User: One face of this target mixes small and greasy helical side chains with arginines, lysines and acids. A nanobody has to cover the greasy part without leaving the charges unpaired. How well does this one do, and what would improve it? Numbering runs sequentially along each chain.

Target, a chorismate mutase from Enterobacterales: MTSQQSIAPSQCANMEAIRNEIDAIDRQVIRLLARRFDYVKAAAPFKKNPDEVQARERFTSMLAQRRDWATDYGLDAEMIEKLYRDLVGWFIAQEMAHWSGQNAERA
Starting nanobody: QVQLQESGGGVVGPGGSLRLACAFSGRIDFFIVFAWFRQTPGEERDFVAAIGRNSDWKSYGDFVEGRFTITRDNAKNTVNLQMNFLKPEDTADYYCAAVDGPTLPDAKFYWGQGTQVTVSS

Computed backbone of the complex, before any changes:
């Protein structure tokens, strides 16, 4: 059952075992992305109105850190950076639609 | 020194169509989202549509109801909004926006000057 320890990649006896481990991982990844979005939404009250330099420095630093983490885990840094650019953009778009629809922002 | 300039607004009858365009100049490689908003006098700006900078995901405000389509032309550095089946309540100033930053509070929004859309009989 899923309450047991995961099976190491080299110890999976067949494709069903491999699929089960990947499915379990992907479920956790999706849960963590949802939690990440909760914090993205919670950031709204801390409105900062950064200038161009501040915004770019924050974003560049964040992406550089993700690249470093990717390298640490043996993943391609460029591909992980592209993934985070897309994720961040989509979350920002969802937040814009959410707040506008909830009438939470004032112009 | 990024600049956004909208065009394509005008007057149209109910049920008509308009195509808005947003041209941007300057360095745009760091933007992650392009969007359209609209505003009537005395009201808050309202989200219309968004598109990813480097991918084809799109998002629309609920009031759009499938009537508008956002597209991006990377070769021309433009973002377009095709508006069909226009209603009087779509009358507003439409603004193009571009976003740089990892979250809304930490992001810089770049806005155009706006283009007026008027839907009247």
């Amino acid at each position: 059952m899923t309450s047991q320890q995961s099976i190491a990649p080299s110890q999976c006896a067949n494709m069903e075992a491999i699929r089960n481990e990947i499915d379990a991982i992907d479920r956790q990844v999706i849960r963590l992305l949802a939690r990440r979005f909760d914090y993205v939404k919670a950031a709204a009250p801390f409105k900062k109105n950064p200038d161009e330099v501040q915004a770019r420095e924050r974003f560049t630093s964040m992406l550089a850190q993700r690249r470093d983490w990717a390298t640490d885990y043996g993943l391609d840094a460029e591909m992980i950076e592209k993934l985070y650019r897309d994720l961040v953009g989509w979350f920002i778009a969802q937040e814009m639609a959410h707040w506008s629809g909830q009438n939470a922002e004032r112009a | 020194q990024v600049q956004l300039q909208e065009s394509g607004g005008g007057v149209v009858g109910p049920g008509g169509s308009l195509r808005l365009a947003c041209a941007f100049s300057g360095r745009i490689d760091f933007f992650i989202v392009f969007a359209w908003f609209r505003q009537t006098p005395g009201e808050e700006r309202d989200f219309v549509a968004a598109i990813g900078r480097n991918s084809d995901w799109k998002s629309y405000g609920d009031f759009v109801e499938g009537r508008f389509t956002i597209t991006r032309d990377n070769a021309k550095n433009t973002v377009n909004l095709q508006m069909n089946f226009l209603k009087p309540e779509d009358t507003a100033d439409y603004y193009c926006a571009a976003v740089d930053g990892p979250t809304l509070p930490d992001a810089k929004f770049y806005w155009g000057q706006g283009t007026q859309v008027t839907v009247s009989s």

Expert: Everything here is computed, structures and binding outcomes alike; nothing is measured. In the starting model, binder Ile32, Val33 and Trp57 cover the target's Phe59, Val88, Gly89 and Trp90, while CDR3 brings Leu104 to Ile92 and Met96. Binder Asp100 and Asp106 form salt bridges with the target's Arg56 and Arg58. This is the first working design.

User: Take two CDR3 mutations, glutamate in place of Asp106 and proline in place of Ala107. Asp106 pairs with the target's Arg58; Ala107 lightly meets Pro50 and Ala55. Is this variant a poorer binder than the working design?

Expert: Yes, it is predicted to be poorer. The model doesn't place it reliably, so its contacts can't be read. Proline restricts the backbone and may disturb the loop, but the two mutations aren't separated here.

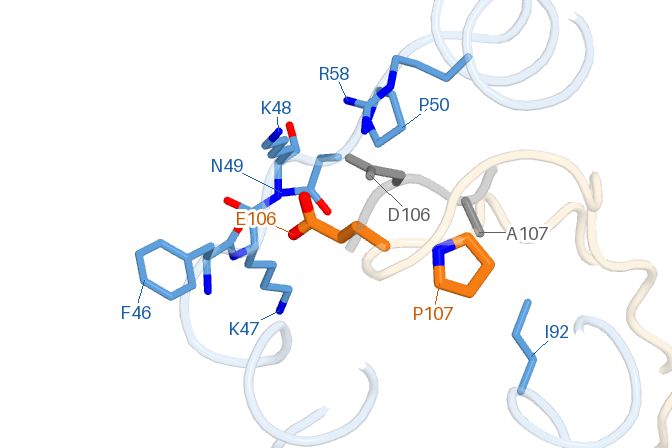
Glutamate at 106 and proline at 107 of the binder, near the target's Lys48, Pro50 and Arg58. These views use one predicted model apiece and draw its polar contacts as dashes; the text goes by what most predictions agree on, which may be fewer bonds.

User: Suppose lysine goes in place of Thr103 and glycine in place of Asp106, also in CDR3. Thr103 has slight contact with the target's Val40 and Ile92, and Asp106 holds Arg58. Stronger or weaker?

Expert: Much weaker, by prediction. Again there is no dependable placement. Glycine has no charge to offer Arg58, a likely part of the loss, though Lys103 may contribute.

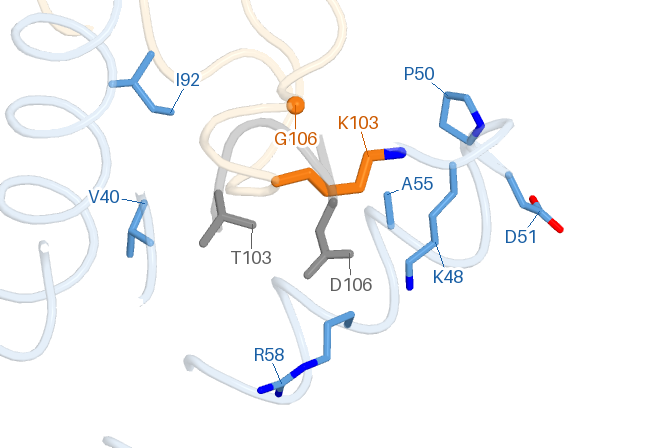
Lysine at 103 and glycine at 106 of the binder, near the target's Val40, Arg58 and Ile92.

User: How do two CDR2 mutations, leucine in place of Ala50 and tyrosine in place of Ser55, alter the interaction? Ala50 lightly meets the target's Ala93 and Met96; Ser55 hydrogen-bonds to Asp86.

Expert: The interaction is predicted to be diminished. The modelled position is too uncertain to show new contacts. Both side chains are much larger than the old ones, so crowding is possible.

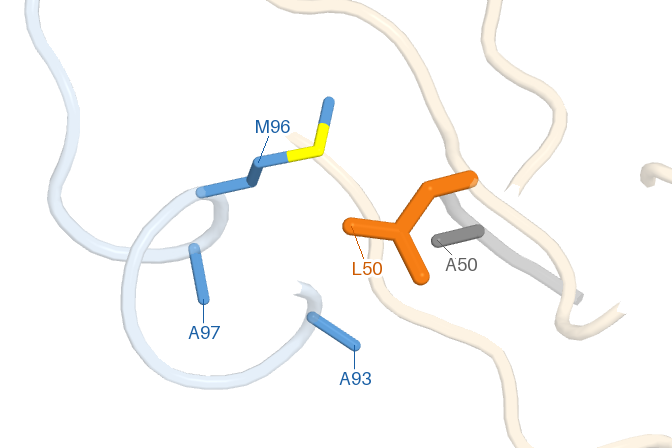
Leucine at binder position 50, near the target's Ala93, Met96 and Ala97.

User: Next, a single CDR3 mutation: phenylalanine in place of Tyr110, whose side chain rests against the target's Glu52. Is the variant a poorer binder?

Expert: No, it is predicted to be equivalent, and the working design stays as it is. Phe110 still rests against Glu52, which suggests the tyrosine's hydroxyl matters little.

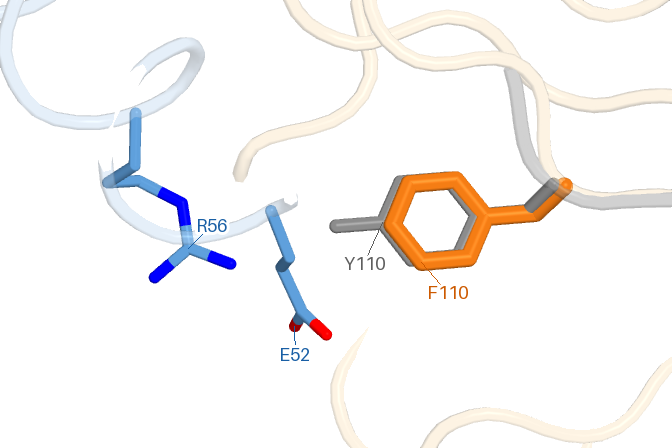
Phenylalanine at binder position 110, near the target's Glu52 and Arg56.

User: What if lysine replaces Pro105 and valine replaces Tyr110? In CDR3, Pro105 touches the target's Ala43 and Ala44, and Tyr110 touches Glu52. Stronger or weaker?

Expert: Neither; the prediction is comparable to before. Lys105 keeps both alanines, adds Phe46 and Lys47, and hydrogen-bonds to the backbone of Ala44 and Phe46. Val110 has no lasting contact, and binder Val99 loses Ile92. Gains and losses may simply offset.

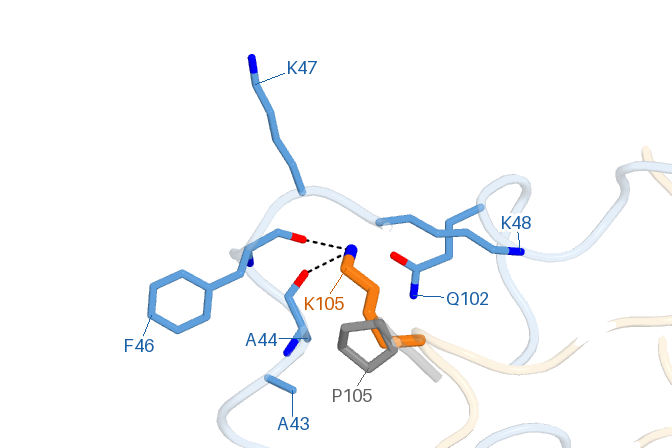
Lysine at binder position 105, near the target's Ala43, Ala44, Phe46 and Lys47.

User: How does pairing lysine in place of Ser55 with methionine in place of Pro105 change things? In CDR2, Ser55 hydrogen-bonds to the target's Asp86; in CDR3, Pro105 lies on Ala43 and Ala44.

Expert: The interaction is predicted to be diminished. Met105 keeps the alanines and reaches Lys47, but Lys55 finds no stable partner and binder Trp57 loses its hydrogen bond to Asp86. Binder Arg53 also comes near the target's Arg85, a like charge that may count against the pair.

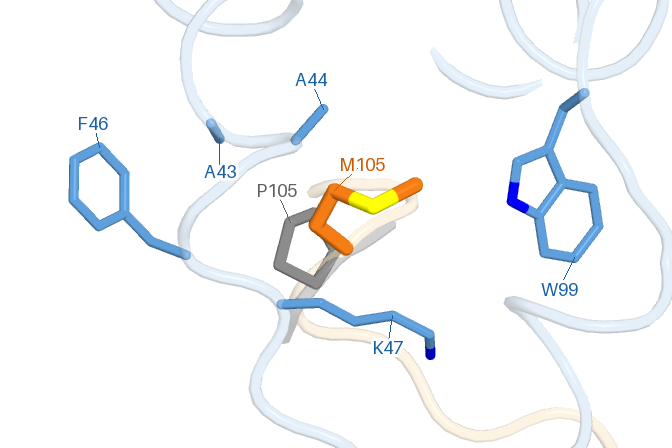
Methionine at binder position 105, near the target's Ala43, Ala44 and Lys47.

User: Now tyrosine in place of Trp57 in CDR2, with alanine in place of Pro105 in CDR3. Trp57 hydrogen-bonds to the target's Asp86 and covers Gly89, Trp90 and Ala93; Pro105 touches Ala43 and Ala44. Is this a poorer binder?

Expert: No, it is predicted to be better, so Tyr57 and Ala105 enter the working design. Tyr57 covers the same three residues and hydrogen-bonds to the backbone of Trp90. Ala105 touches Ala43 and Lys47 and forms a backbone-to-backbone hydrogen bond with Lys48. Losing proline's backbone restriction may help, although the pair can't be credited separately. Contacts to Asp86 from Ser55 and to Ile92 from Val99 and Leu104 disappear.

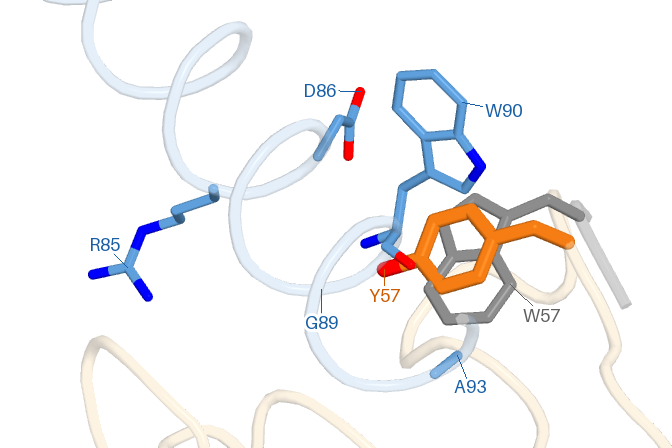
Tyrosine at binder position 57, near the target's Asp86, Gly89, Trp90 and Ala93.

User: With those in place, try aspartate in place of Asn54 in CDR2 and phenylalanine in place of Gly101 in CDR3. Asn54 hydrogen-bonds to the target's Asp86; Gly101 lies lightly near Ala55, Phe59, Val88 and Ile92. Stronger or weaker?

Expert: Much weaker, by prediction, and the model gives no trustworthy contacts. Aspartate would bring a negative charge towards Asp86, which may repel it, but bulky Phe101 could equally be responsible.

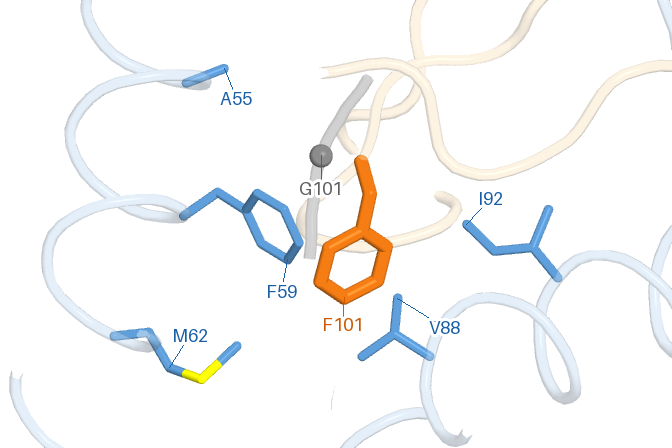
Phenylalanine at binder position 101, near the target's Ala55, Phe59, Val88 and Ile92.

User: How does glutamate in place of Asp106, by itself, alter the interaction? The aspartate forms a salt bridge with the target's Arg58.

Expert: The interaction is predicted to be enhanced, and Glu106 joins the working design. The salt bridge remains, while binder Ser59 loses contact with Ala93, so the contacts don't explain the gain. The result does shift suspicion for the earlier pair towards Pro107, with the caution that the surrounding design has changed.

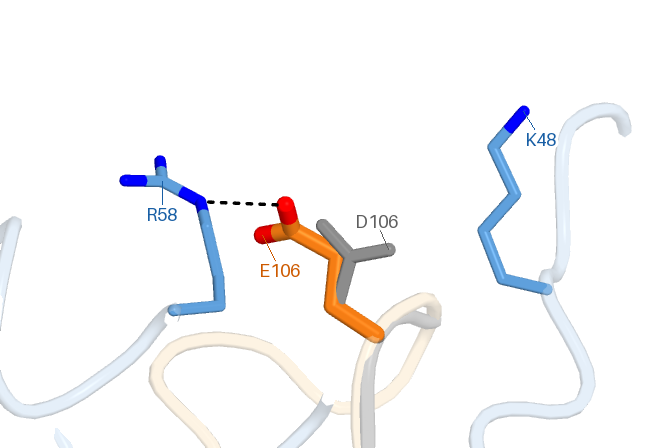
Glutamate at binder position 106, near the target's Lys48 and Arg58.

User: Consider arginine in place of Leu104 and tyrosine in place of Ala105, both in CDR3. Leu104 lies against the target's Glu95, Met96 and Trp99; Ala105 touches Ala43 and bonds backbone to backbone with Lys48. Is the variant poorer?

Expert: Yes, it is predicted to be poorer, despite some new contacts. Arg104 hydrogen-bonds to the backbone of Glu95 but gives up Met96. Tyr105 keeps the Lys48 bond, spreads over Ala44 and Lys47, and hydrogen-bonds to Glu95. Putting a charge where a greasy side chain met Met96 may be the cost.

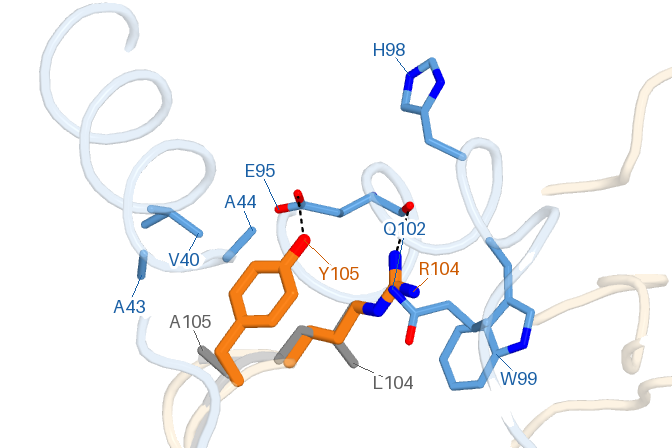
Arginine at 104 and tyrosine at 105 of the binder, near the target's Ala43, Glu95 and Trp99.

User: If arginine replaces Tyr57 and serine replaces Ala105, is the result stronger or weaker? In CDR2, Tyr57 covers the target's Gly89, Trp90 and Ala93 and hydrogen-bonds to the backbone of the first two. In CDR3, Ala105 has its Ala43 and Lys48 contacts.

Expert: Weaker, according to the prediction. Ser105 keeps both contacts, whereas Arg57 retains only Trp90. The lost hydrogen bonds at 57 are the likelier cause, though the pair isn't separated.

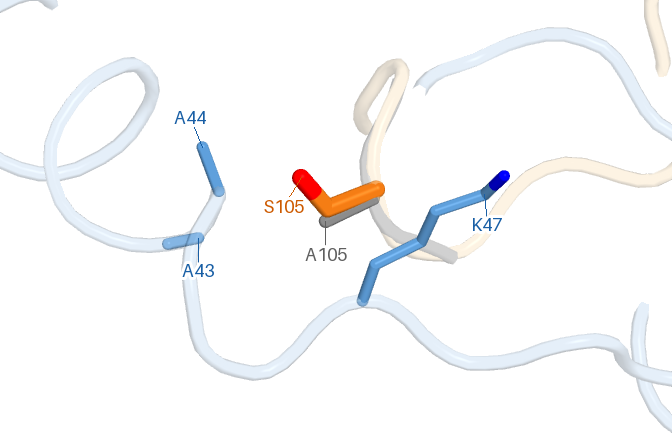
Serine at binder position 105, near the target's Ala43, Ala44 and Lys47.

User: How do valine in place of Ile32 in CDR1 and leucine in place of Gly52 in CDR2 affect the interaction? Ile32 meets the target's Phe59 and Val88; Gly52 has no lasting contact.

Expert: The interaction is predicted to be enhanced, and Val32 and Leu52 are carried forward. Val32 keeps its partners and adds Gly89, while Leu52 now covers Gly89 and Trp90. Extra nonpolar cover probably helps, with credit shared between the two.

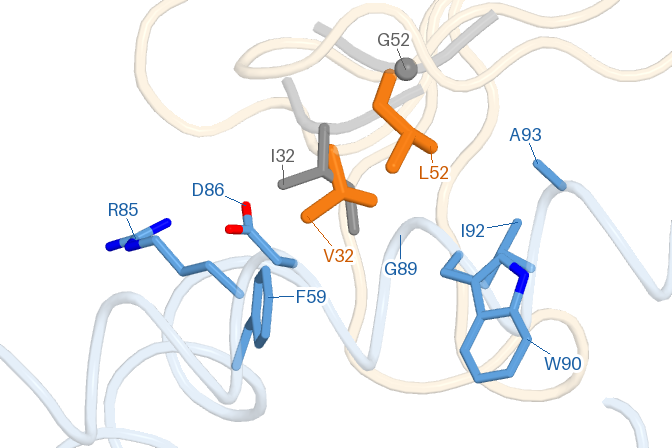
Valine at 32 and leucine at 52 of the binder, near the target's Phe59, Gly89 and Trp90.

User: In CDR3, put isoleucine in place of both Val99 and Thr103. Val99 grazes the target's Met96, and Thr103 sits on Val40. Is that a poorer binder?

Expert: No, an equivalent one is predicted; neither mutation is kept. Ile99 reaches Ile92 and Ile103 stays on Val40. Elsewhere, binder Glu44 gains a salt bridge with Arg106, but Val33 loses Met96, so the changes may balance.

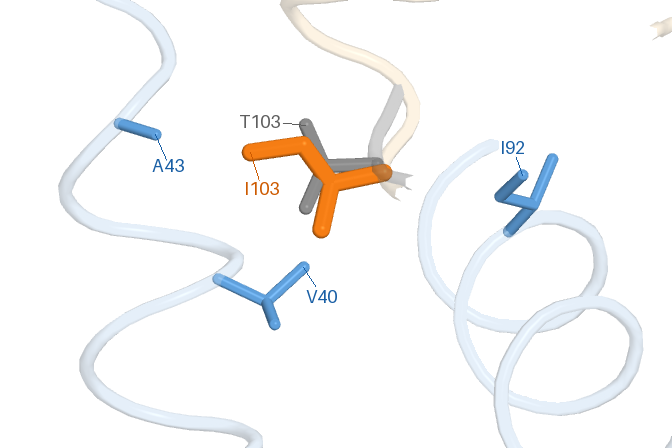
Isoleucine at binder position 103, near the target's Val40, Ala43 and Ile92.

User: What about arginine in place of Lys108, the CDR3 residue resting on the target's Pro50? Stronger or weaker?

Expert: Neither; it is expected to be comparable. Arg108 hydrogen-bonds to the backbone of Pro50 and lies along Asp51 and Glu52, but binder Tyr110 loses Glu52. Both versions keep a positive charge near those acids, which may be why little changes.

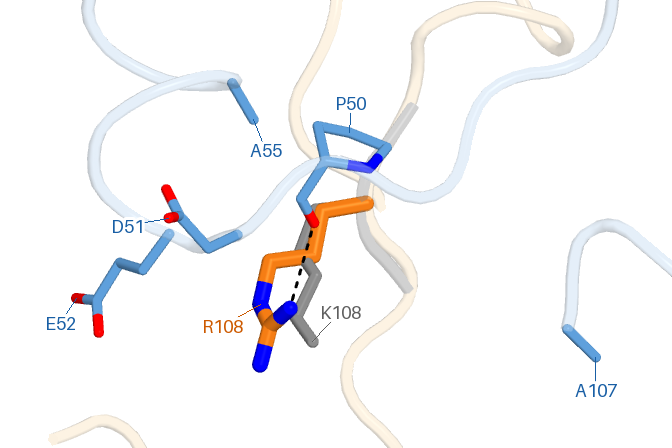
Arginine at binder position 108, near the target's Pro50, Asp51 and Glu52.

User: How would serine in place of Val33 in CDR1, together with glutamine in place of Glu106 in CDR3, alter the interaction? Val33 covers the target's Gly89, Ile92 and Met96; Glu106 pairs with Arg58.

Expert: It is predicted to be greatly diminished. Ser33 keeps only faint contact with Ile92 and Met96, and Gln106 only grazes Arg58. Neutral glutamine can't form the salt bridge, a probable part of the loss, but polar Ser33 may share it.

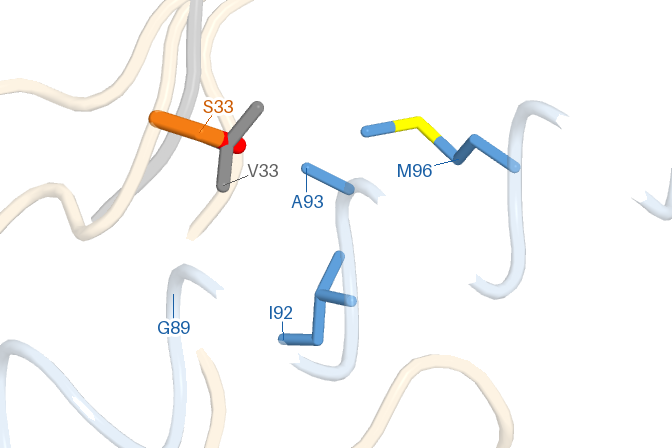
Serine at binder position 33, near the target's Gly89, Ile92 and Met96.

User: Then methionine in place of Val33, with aspartate in place of Tyr57. Val33 has the same three partners, and Tyr57 now touches the target's Trp90 and Ala93. Poorer than the working design?

Expert: No, the prediction is equivalent, and the working design is unchanged. Met33 keeps its partners and adds Ala93; Asp57 stays on Trp90 and hydrogen-bonds to it. Several framework contacts with Trp99 are lost. Greasy cover at 33 may offset what is lost elsewhere.

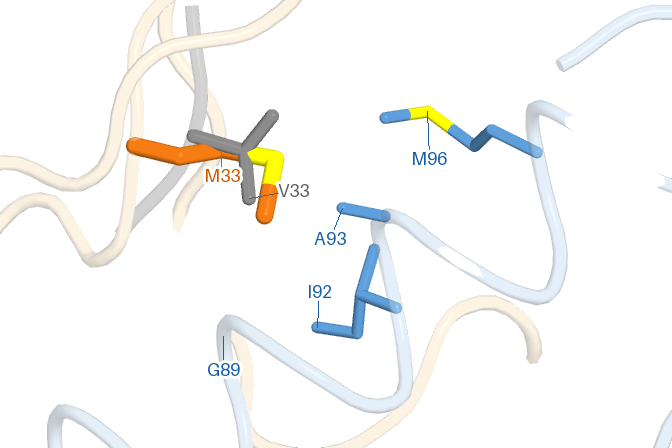
Methionine at binder position 33, near the target's Gly89, Ile92, Ala93 and Met96.

User: Suppose isoleucine replaces Leu52 in CDR2 and arginine replaces Tyr110 in CDR3. Leu52 covers the target's Gly89 and Trp90; Tyr110 lies on Glu52. Stronger or weaker?

Expert: Neither; comparable binding is predicted. Ile52 keeps Gly89 but loses Trp90. Arg110 forms a salt bridge with Glu52, and binder Lys108 gains Asp51 and Glu52. The new charge pairing may only offset the smaller cover.

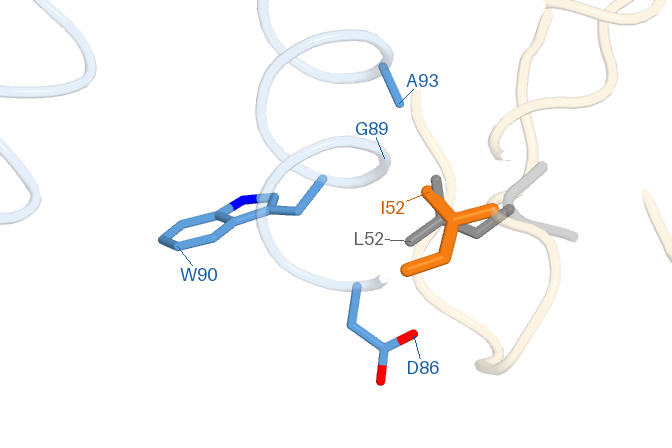
Isoleucine at binder position 52 in the variant that also carries Arg110, near the target's Gly89 and Trp90.

User: And isoleucine in place of Leu52 alone, with the same Gly89 and Trp90 contacts at stake: how does it alter the interaction?

Expert: It is predicted to leave the interaction unaltered. Ile52 again touches Gly89 but not Trp90. Both side chains are nonpolar and alike in size, which fits the small effect. Leu52 stays.

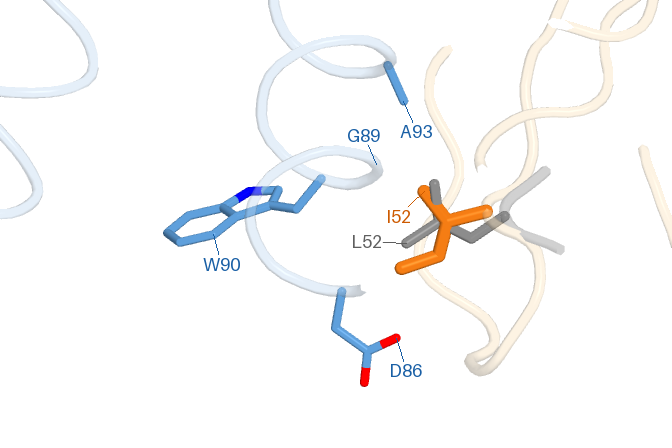
Isoleucine at binder position 52 as a single mutation, near the target's Gly89 and Trp90.

User: Which design comes out best, then, and what does this target want from a binder?

Expert: The best is the working design with Val32, Leu52, Tyr57, Ala105 and Glu106, predicted to bind far better than the start.

Final nanobody: QVQLQESGGGVVGPGGSLRLACAFSGRIDFFVVFAWFRQTPGEERDFVAAILRNSDYKSYGDFVEGRFTITRDNAKNTVNLQMNFLKPEDTADYYCAAVDGPTLAEAKFYWGQGTQVTVSS

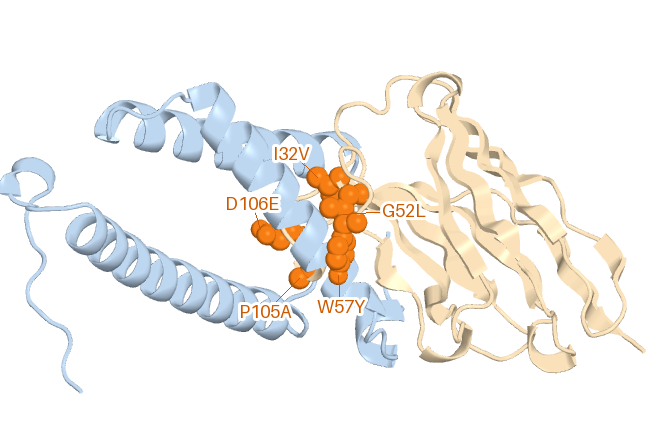
The whole final complex, target pale blue and binder pale orange, with the side chains that differ from the start as orange spheres.

The predictions favor nonpolar side chains at 32, 33 and 52, over the target's Phe59, Gly89, Trp90, Ile92 and Met96. Valine or methionine serves at 33, and leucine or isoleucine at 52. They also favor leucine at 104, beside Met96 and Trp99.

Position 106 wants an acid for Arg58, with glutamate ahead of aspartate; the variants without that charge fall far behind, though always with a second mutation. Asp100 pairs with Arg56 but is never varied. At 57, tyrosine suits Trp90 and Ala93; arginine looks unfavorable and aspartate tolerable, both judged only in pairs. Small Ala105 fits beside Ala43 and Lys48.

Position 110 is forgiving, and 108 accepts lysine or arginine. What to avoid is less certain, because these mutations came in pairs: proline at 107, tyrosine or lysine at 55, aspartate at 54 and phenylalanine at 101.